# Nanobody mutations against TusA

The target is the sulfur carrier protein TusA: MTDFTPDAILDATGLNCPEPVMMLHQHVRNLAAGGLLKVIATDPSTRRDIPKFCNFLGHELLQQQEDAGTFLYWIRKKAD

The starting nanobody, numbered sequentially along its chain: QVQLQESGGGLVQAGGSLRLSCTTSGFSISGYSLSWFRQAPGEEREFVGAINARGTVTDYADSVKGRFTISRDNAKNTFYLQMNSLKTEDTAVYYCAAVRDLGIIYRNAEYYDYWGQGTQVTVSS

Predicted complex (target, then binder):
């Protein structure tokens, strides 16, 4: 079915803990409030680490999916 | 000085194909996310598609999905927009754009630092 249309897409494939969350932190900072970021990762630890990041900082994890060793996350930056 | 130059525009019949090129000078494209935008008369500049620096992620506007393909050739310092099944609605000035970022692509023009001057694409019925 139709997915959320992102404002930006972050490629974190091939990266391992802690790098995917570090990149996520940096790039979420650059988005406008309410901006939608799609993250593509391959490290299974992101299944725990990205939801923790969103919860800790107040961002909304709208959806997460797994497709053949690839992990997808849609994150909305919190409102200011 | 960094320069981007589009080429390959022109007049084409609906249903036809055209390949645009964007050649860069003053930098290597290998460290850059690259995008195509277009602007029809009286309209705002519209996102067409983007490819990240690694070439692993592409994204396209819904209006062009399945018809347009972005590619890059780092050895030639050039990236391309292959446009198939062209429609009269695709008539616009097409711009290439670049930003230094290894892992992300953006749909909003404001994130791109370097721009070409544009090439006209006209699709006749």
């Amino acid at each position: 079915m139709t997915d959320f249309t992102p404002d930006a897409i972050l490629d974190a494939t091939g990266l391992n803990c802690p790098e995917p969350v570090m990149m996520l932190h940096q790039h979420v900072r650059n988005l406008a409030a309410g901006g939608l970021l799609k993250v593509i990762a391959t490290d299974p630890s992101t299944r725990r680490d990205i939801p923790k990041f969103c919860n800790f900082l107040g961002h909304e994890l709208l959806q997460q999916q797994e497709d053949a060793g690839t992990f997808l996350y849609w994150i909305r930056k919190k409102a200011d | 000085q960094v320069q981007l130059q589009e080429s390959g525009g022109g007049l084409v019949q609906a249903g036809g194909s055209l390949r645009l090129s964007c050649t860069t000078s003053g930098f290597s494209i290998s460290g850059y996310s690259l995008s195509w935008f277009r602007q029809a008369p009286g309209e705002e500049r519209e996102f067409v598609g983007a490819i990240n620096a690694r070439g692993t992620v592409t994204d396209y506007a819904d209006s062009v999905k399945g018809r347009f393909t972005i590619s890059r050739d780092n050895a030639k310092n050039t990236f391309y927009l292959q446009m198939n099944s062209l429609k009269t609605e695709d008539t616009a000035v097409y711009y290439c754009a670049a930003v230094r970022d290894l892992g992300i692509i953006y749909r909003n023009a404001e994130y791109y630092d370097y721009w070409g001057q544009g090439t006209q694409v006209t699709v006749s019925s």

All structures and binding effects described here are predicted, not measured.

## Ile104 to Gln

What happens when the binder's CDR3 takes Ile104 to Gln? The variant scores far below the start. Isoleucine nestles against target Ala8, Leu10 and His27, whereas glutamine yields no reliable complex. A polar amide probably suits this largely greasy patch poorly.

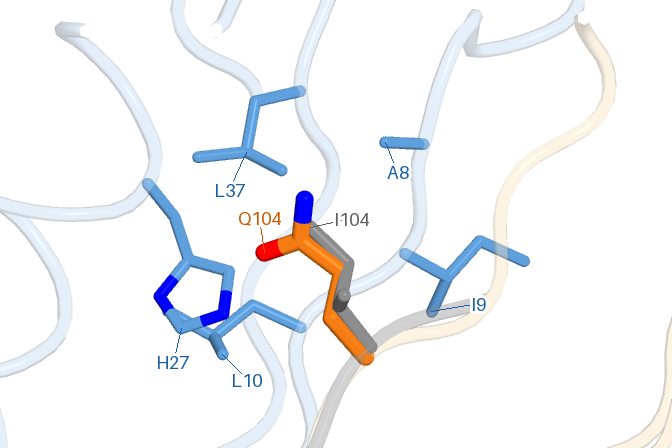
Ile104 to Gln, with the old side chain gray, the new one orange, and target residues including Ala8, Leu10 and His27 blue. Each close-up shows one of several predicted models, with close polar atoms joined by dashes; the text goes by what most predictions agree on, which may be fewer bonds.

## Asn108 to Gly

How does Asn108 to Gly, also in CDR3, fare? It ranks higher and becomes the working design. Asparagine has no lasting contact, and glycine only grazes target Asp7. Contacts do not explain the gain, though glycine's flexibility may help the loop settle.

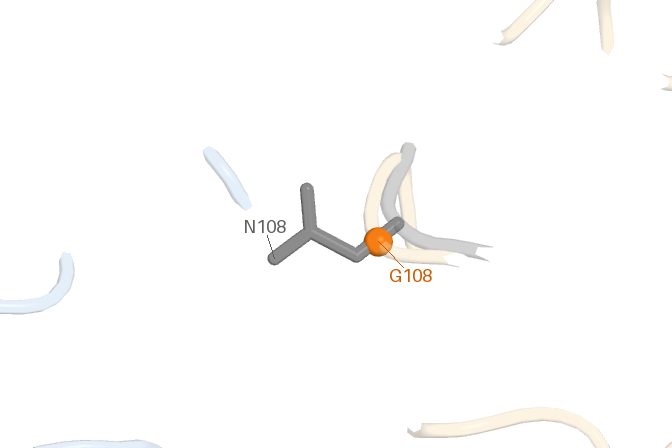
Asn108 to Gly, with no target residue near enough to draw.

## Thr56 to Gly, Asp101 to Ser, Ile105 to Tyr

What if Thr56 to Gly in CDR2 joins Asp101 to Ser and Ile105 to Tyr in CDR3? The variant greatly underperforms in silico. The original residues hydrogen-bond to target Asp11, His27 and the Ile9 backbone, respectively. The new complex cannot be placed reliably, and no single mutation can be blamed.

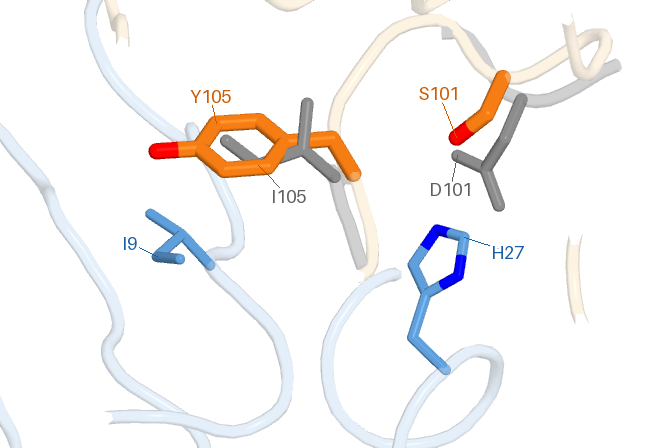
Ile105 to Tyr and Asp101 to Ser, with target Ile9 and His27.

## Arg107 to Asn, Tyr111 to Thr

How do Arg107 to Asn and Tyr111 to Thr affect CDR3? Together they are computed to be unfavorable. Asparagine keeps the backbone bond to target Asp7 and adds one to Pro6, but loses arginine's contact with Thr5. Threonine, probably too short, loses tyrosine's hydrogen bond to the target's Ala32 backbone.

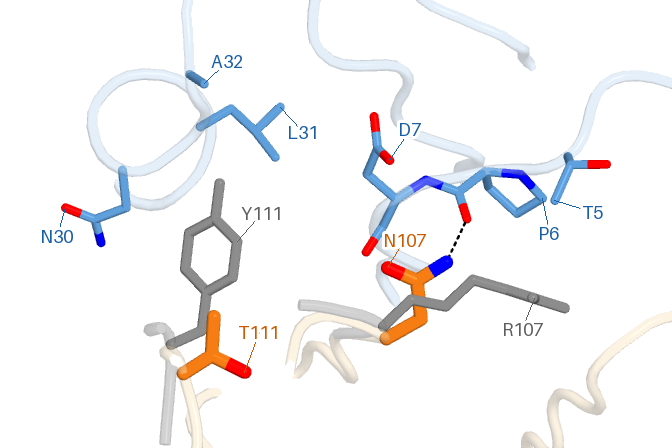
Arg107 to Asn and Tyr111 to Thr, with target Thr5, Pro6, Asp7 and Ala32.

## Arg54 to Lys, Gly103 to Phe, Ile105 to Trp

What comes of Arg54 to Lys in CDR2 with Gly103 to Phe and Ile105 to Trp in CDR3? The variant ranks far lower. Phenylalanine reaches target Leu15 and Met23, and tryptophan stays against Ile9, but lysine loses arginine's salt bridge to Asp11. Binder Thr56 and Val57 also let go of that aspartate, suggesting a disturbed CDR2.

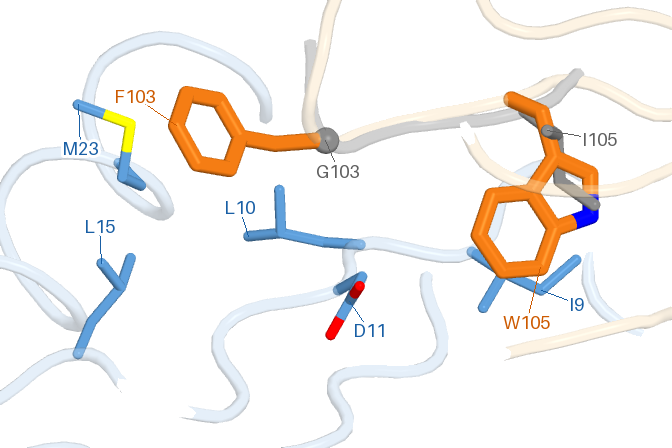
Gly103 to Phe and Ile105 to Trp, with target Ile9, Asp11, Leu15 and Met23.

## Asn52 to Asp, Ile105 to Trp, Gly108 to Arg

Where do Asn52 to Asp, Ile105 to Trp and Gly108 to Arg leave the binder? It scores far below the working design. In CDR2, a hydrogen bond to target Asp11 gives way to a likely repulsive pairing of negative charges. Arg108 gains a salt bridge to target Asp7 and Trp105 reaches Asp11, while binder Val57 loses target Ile9.

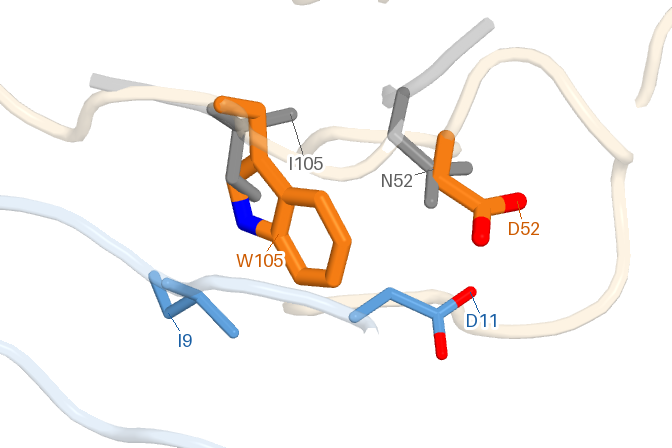
Ile105 to Trp and Asn52 to Asp, with target Ile9 and Asp11.

## Asn52 to Glu, Ile104 to Leu

What about Asn52 to Glu with Ile104 to Leu? The pair is predicted to be very harmful, and no dependable complex emerges. Glutamate may repel target Asp11, which asparagine hydrogen-bonds, and leucine's different branching may fit isoleucine's patch poorly. The effects cannot be separated.

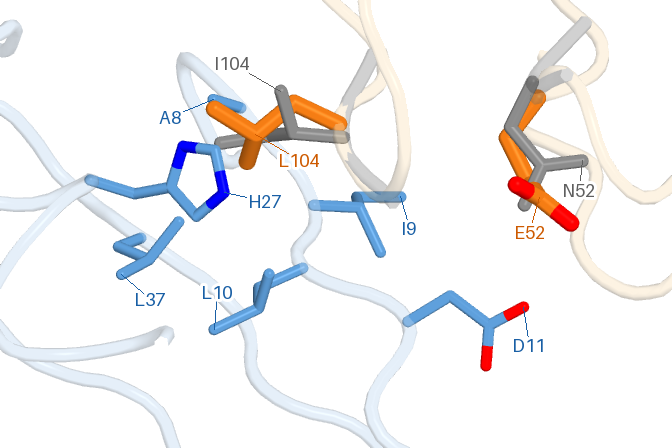
Ile104 to Leu and Asn52 to Glu, with target Ala8, Leu10, Asp11 and His27.

## Arg107 to Val

How does Arg107 to Val compare? It ranks lower. The backbone bond to target Asp7 survives, but valine rests against Asp7 instead of Thr5. Asparagine makes the same shift, so arginine's reach may matter, as may its positive charge near an aspartate.

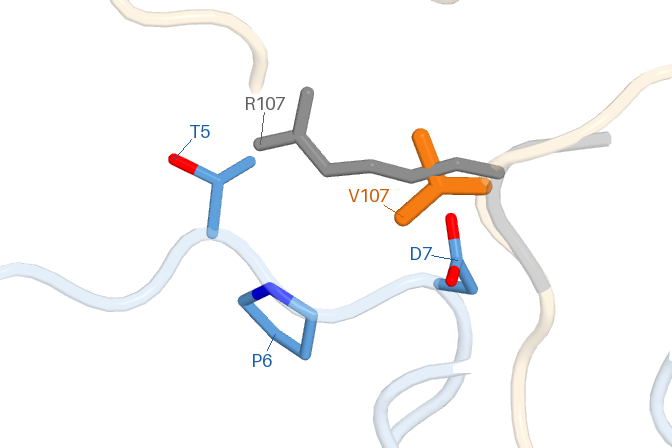
Arg107 to Val, with target Thr5, Pro6 and Asp7.

## Arg54 to His, Thr56 to Lys, Tyr106 to Ser

What follows from Arg54 to His, Thr56 to Lys and Tyr106 to Ser? The set is computed to be highly unfavorable. The CDR2 replacements surrender a salt bridge and a hydrogen bond to target Asp11, so a nearby lysine seems no substitute for well-placed partners. In CDR3, serine only brushes target Ala8, where tyrosine lies snugly.

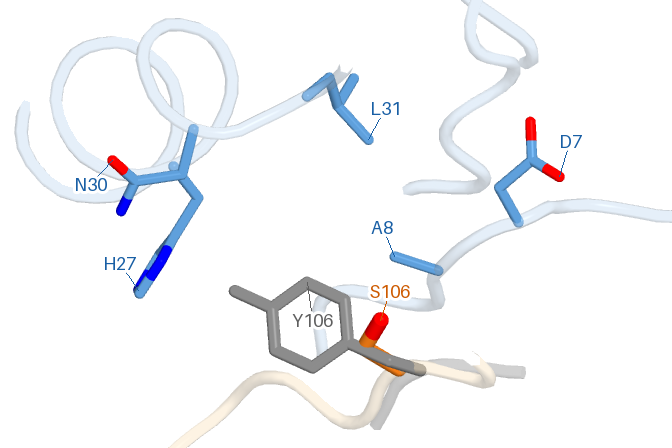
Tyr106 to Ser, with target residues including Asp7 and Ala8.

## Ile105 to Trp

What does Ile105 to Trp do alone? It scores far below the working design. Tryptophan keeps the backbone bond and side-chain contact with target Ile9 and also touches Asp11, yet binder Val57 loses Ile9. The bulky ring may crowd CDR2, which could account for much of the decline in the earlier tryptophan variants.

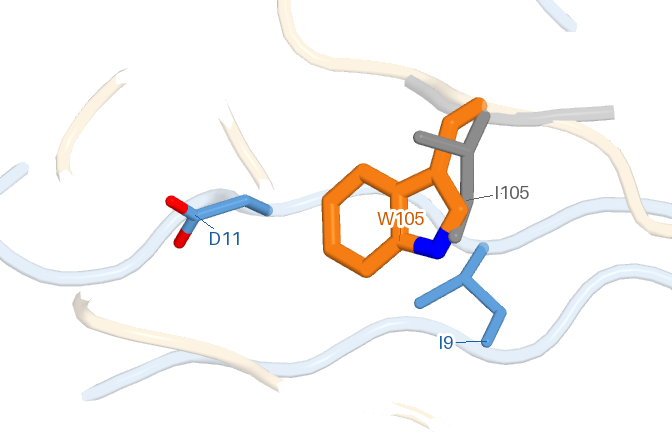
Ile105 to Trp, with target Ile9 and Asp11.

## Gly103 to Arg, Tyr111 to Phe

What comes of Gly103 to Arg with Tyr111 to Phe? The variant greatly outperforms the working design in silico and replaces it. Arginine keeps glycine's backbone bond to target Asp11, adding a salt bridge there, hydrogen bonds to the Asp11 and Thr13 backbones, and contact with Leu15. Its long stem and charged tip seem to suit this mixed surface. Binder Arg54 releases the Thr13 backbone, while Phe111, lacking a hydroxyl, trades the bond to target Ala32 for contact with Asn30. Neither mutation is isolated here.

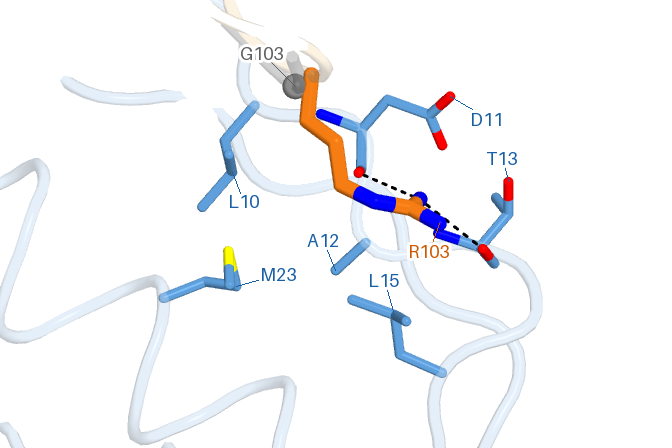
Gly103 to Arg, with target Asp11, Thr13, Leu15 and Met23.

## Asp59 to Glu, Asp101 to Pro, Ile105 to Leu

How do Asp59 to Glu in CDR2, Asp101 to Pro and Ile105 to Leu fare? They rank lower. Glu59 and Leu105 preserve contact with target Ile9, but proline cannot maintain aspartate's hydrogen bond to target His27. That loss is one plausible cause, even though binder Arg54 regains the target's Thr13 backbone.

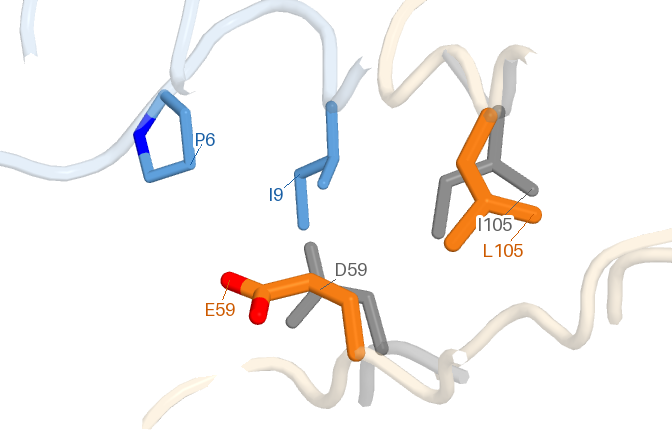
Ile105 to Leu and Asp59 to Glu, with target Pro6 and Ile9.

## Arg103 to Lys, Phe111 to Asn

What if Arg103 to Lys accompanies Phe111 to Asn? The combination is predicted to be very harmful. Despite its charge, lysine retains only the backbone bond to target Asp11, and asparagine scarcely reaches target Asn30, where phenylalanine rests. Both losses may contribute.

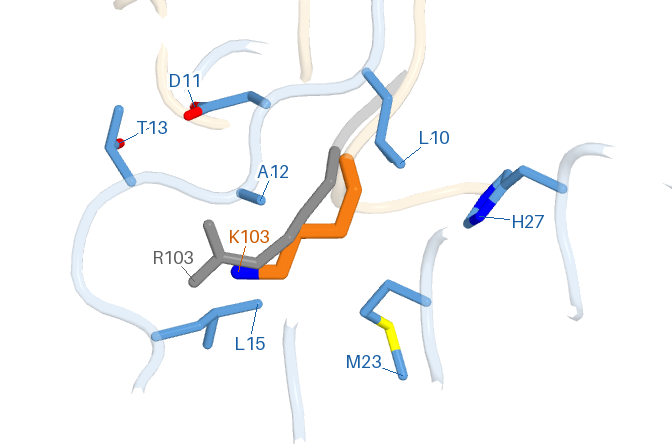
Arg103 to Lys, with target Asp11, Thr13 and Leu15.

## Val99 to Met, Phe111 to Tyr, Asp113 to Lys

Where do Val99 to Met, Phe111 to Tyr and Asp113 to Lys, all in CDR3, lead? The variant scores above the working design, and all three mutations carry forward. Tyrosine exchanges contact with target Asn30 for its former bond to the Ala32 backbone. Binder positions 99 and 113 have no persistent target contact before or after, so the source of the gain is uncertain.

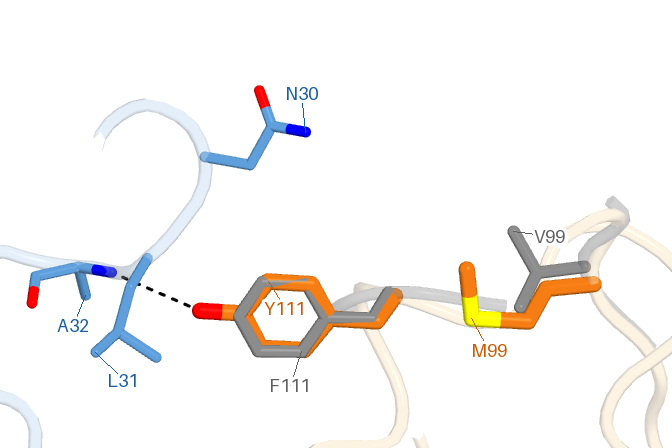
Phe111 to Tyr and Val99 to Met, with target Asn30, Leu31 and Ala32.

## Val57 to Asp, Ile105 to Trp

What happens with Val57 to Asp and Ile105 to Trp? The variant ranks far lower. Valine sits against target Ile9 and Asp11, a greasy and acidic setting that probably disfavors aspartate, which only skims Ile9 and Ile40. Tryptophan holds on to target Ile9, but binder Asp101 loses its bond to target His27.

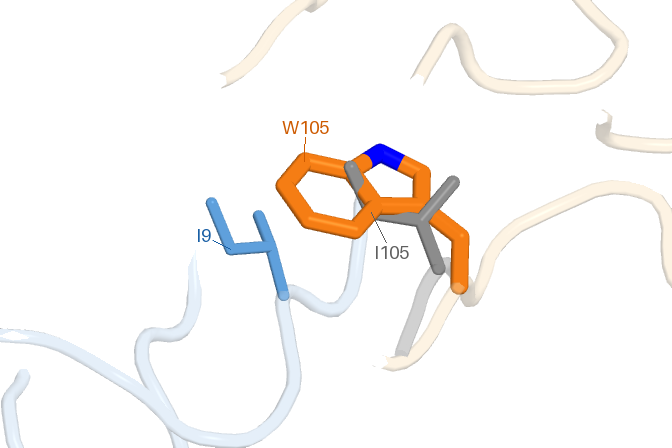
Ile105 to Trp, with target Ile9.

## Arg103 to Lys

How does Arg103 to Lys fare by itself? It underperforms in silico. Only the backbone bond to target Asp11 remains, without the salt bridge, the extra hydrogen bonds or the contacts with Leu15 and Met23. Arginine's broad guanidinium group apparently offers more than charge alone.

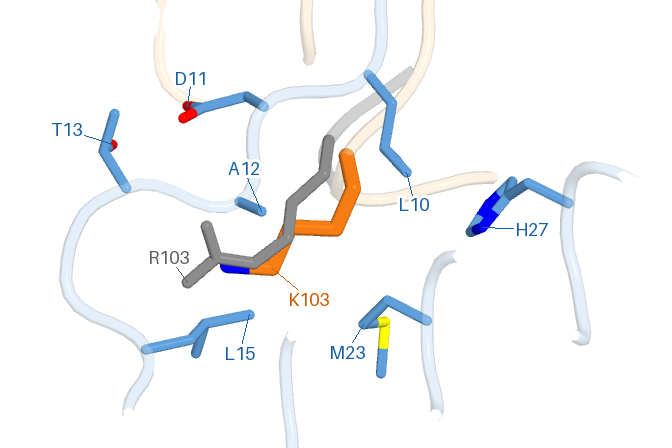
Arg103 to Lys, with target Asp11, Thr13, Leu15 and Met23.

## Tyr106 to Gly

What does Tyr106 to Gly do? It is computed to be highly unfavorable. Tyrosine leans on target Ala8, whereas glycine only grazes Asp7 and Ala8. Binder Tyr111 now contacts Ala8 and loses target Ala32, perhaps shifting into the vacated space.

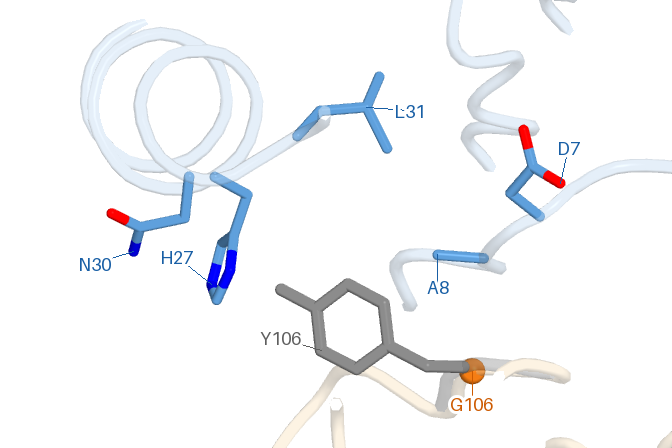
Tyr106 to Gly, with target residues including Asp7 and Ala8.

## What TusA wants from a binder

The best design carries Val99 to Met, Gly103 to Arg, Asn108 to Gly and Asp113 to Lys. It ranks far higher than the start, with a confidently predicted interface.

Its sequence: QVQLQESGGGLVQAGGSLRLSCTTSGFSISGYSLSWFRQAPGEEREFVGAINARGTVTDYADSVKGRFTISRDNAKNTFYLQMNSLKTEDTAVYYCAAMRDLRIIYRGAEYYKYWGQGTQVTVSS

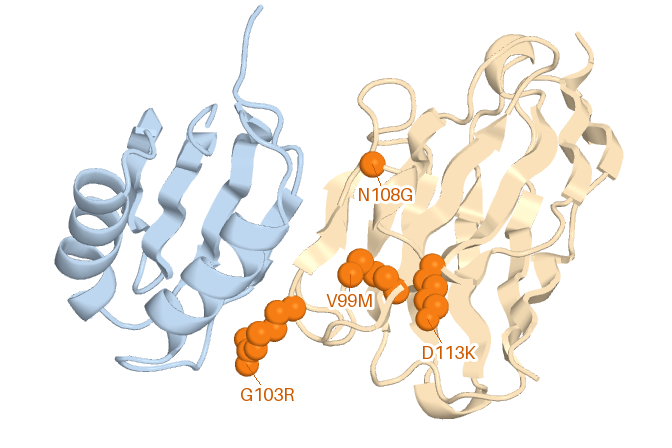
The final complex, with the target pale blue, the binder pale orange and side chains that differ from the start as orange spheres.

The predictions favor a CDR3 whose backbone pairs with target Asp11, Ile9 and Asp7 through binder positions 103, 105 and 107. They prefer arginine at 103 and 107, hydrophobic isoleucine at 104 and 105, tyrosine's ring at 106 and glycine at 108. The best design also keeps hydrogen bonds from Asp101 to target His27 and from Tyr111 to target Ala32.

In CDR2, they favor surrounding target Asp11 with the hydrogen-bond donors Asn52 and Thr56 and the positive Arg54, with nonpolar Val57 against target Ile9.

Single mutations argue against glutamine at binder position 104, tryptophan at 105, glycine at 106, valine at 107 and lysine in place of Arg103. Acidic residues at 52 and 57 also look unfavorable, though that prediction rests on combined mutations.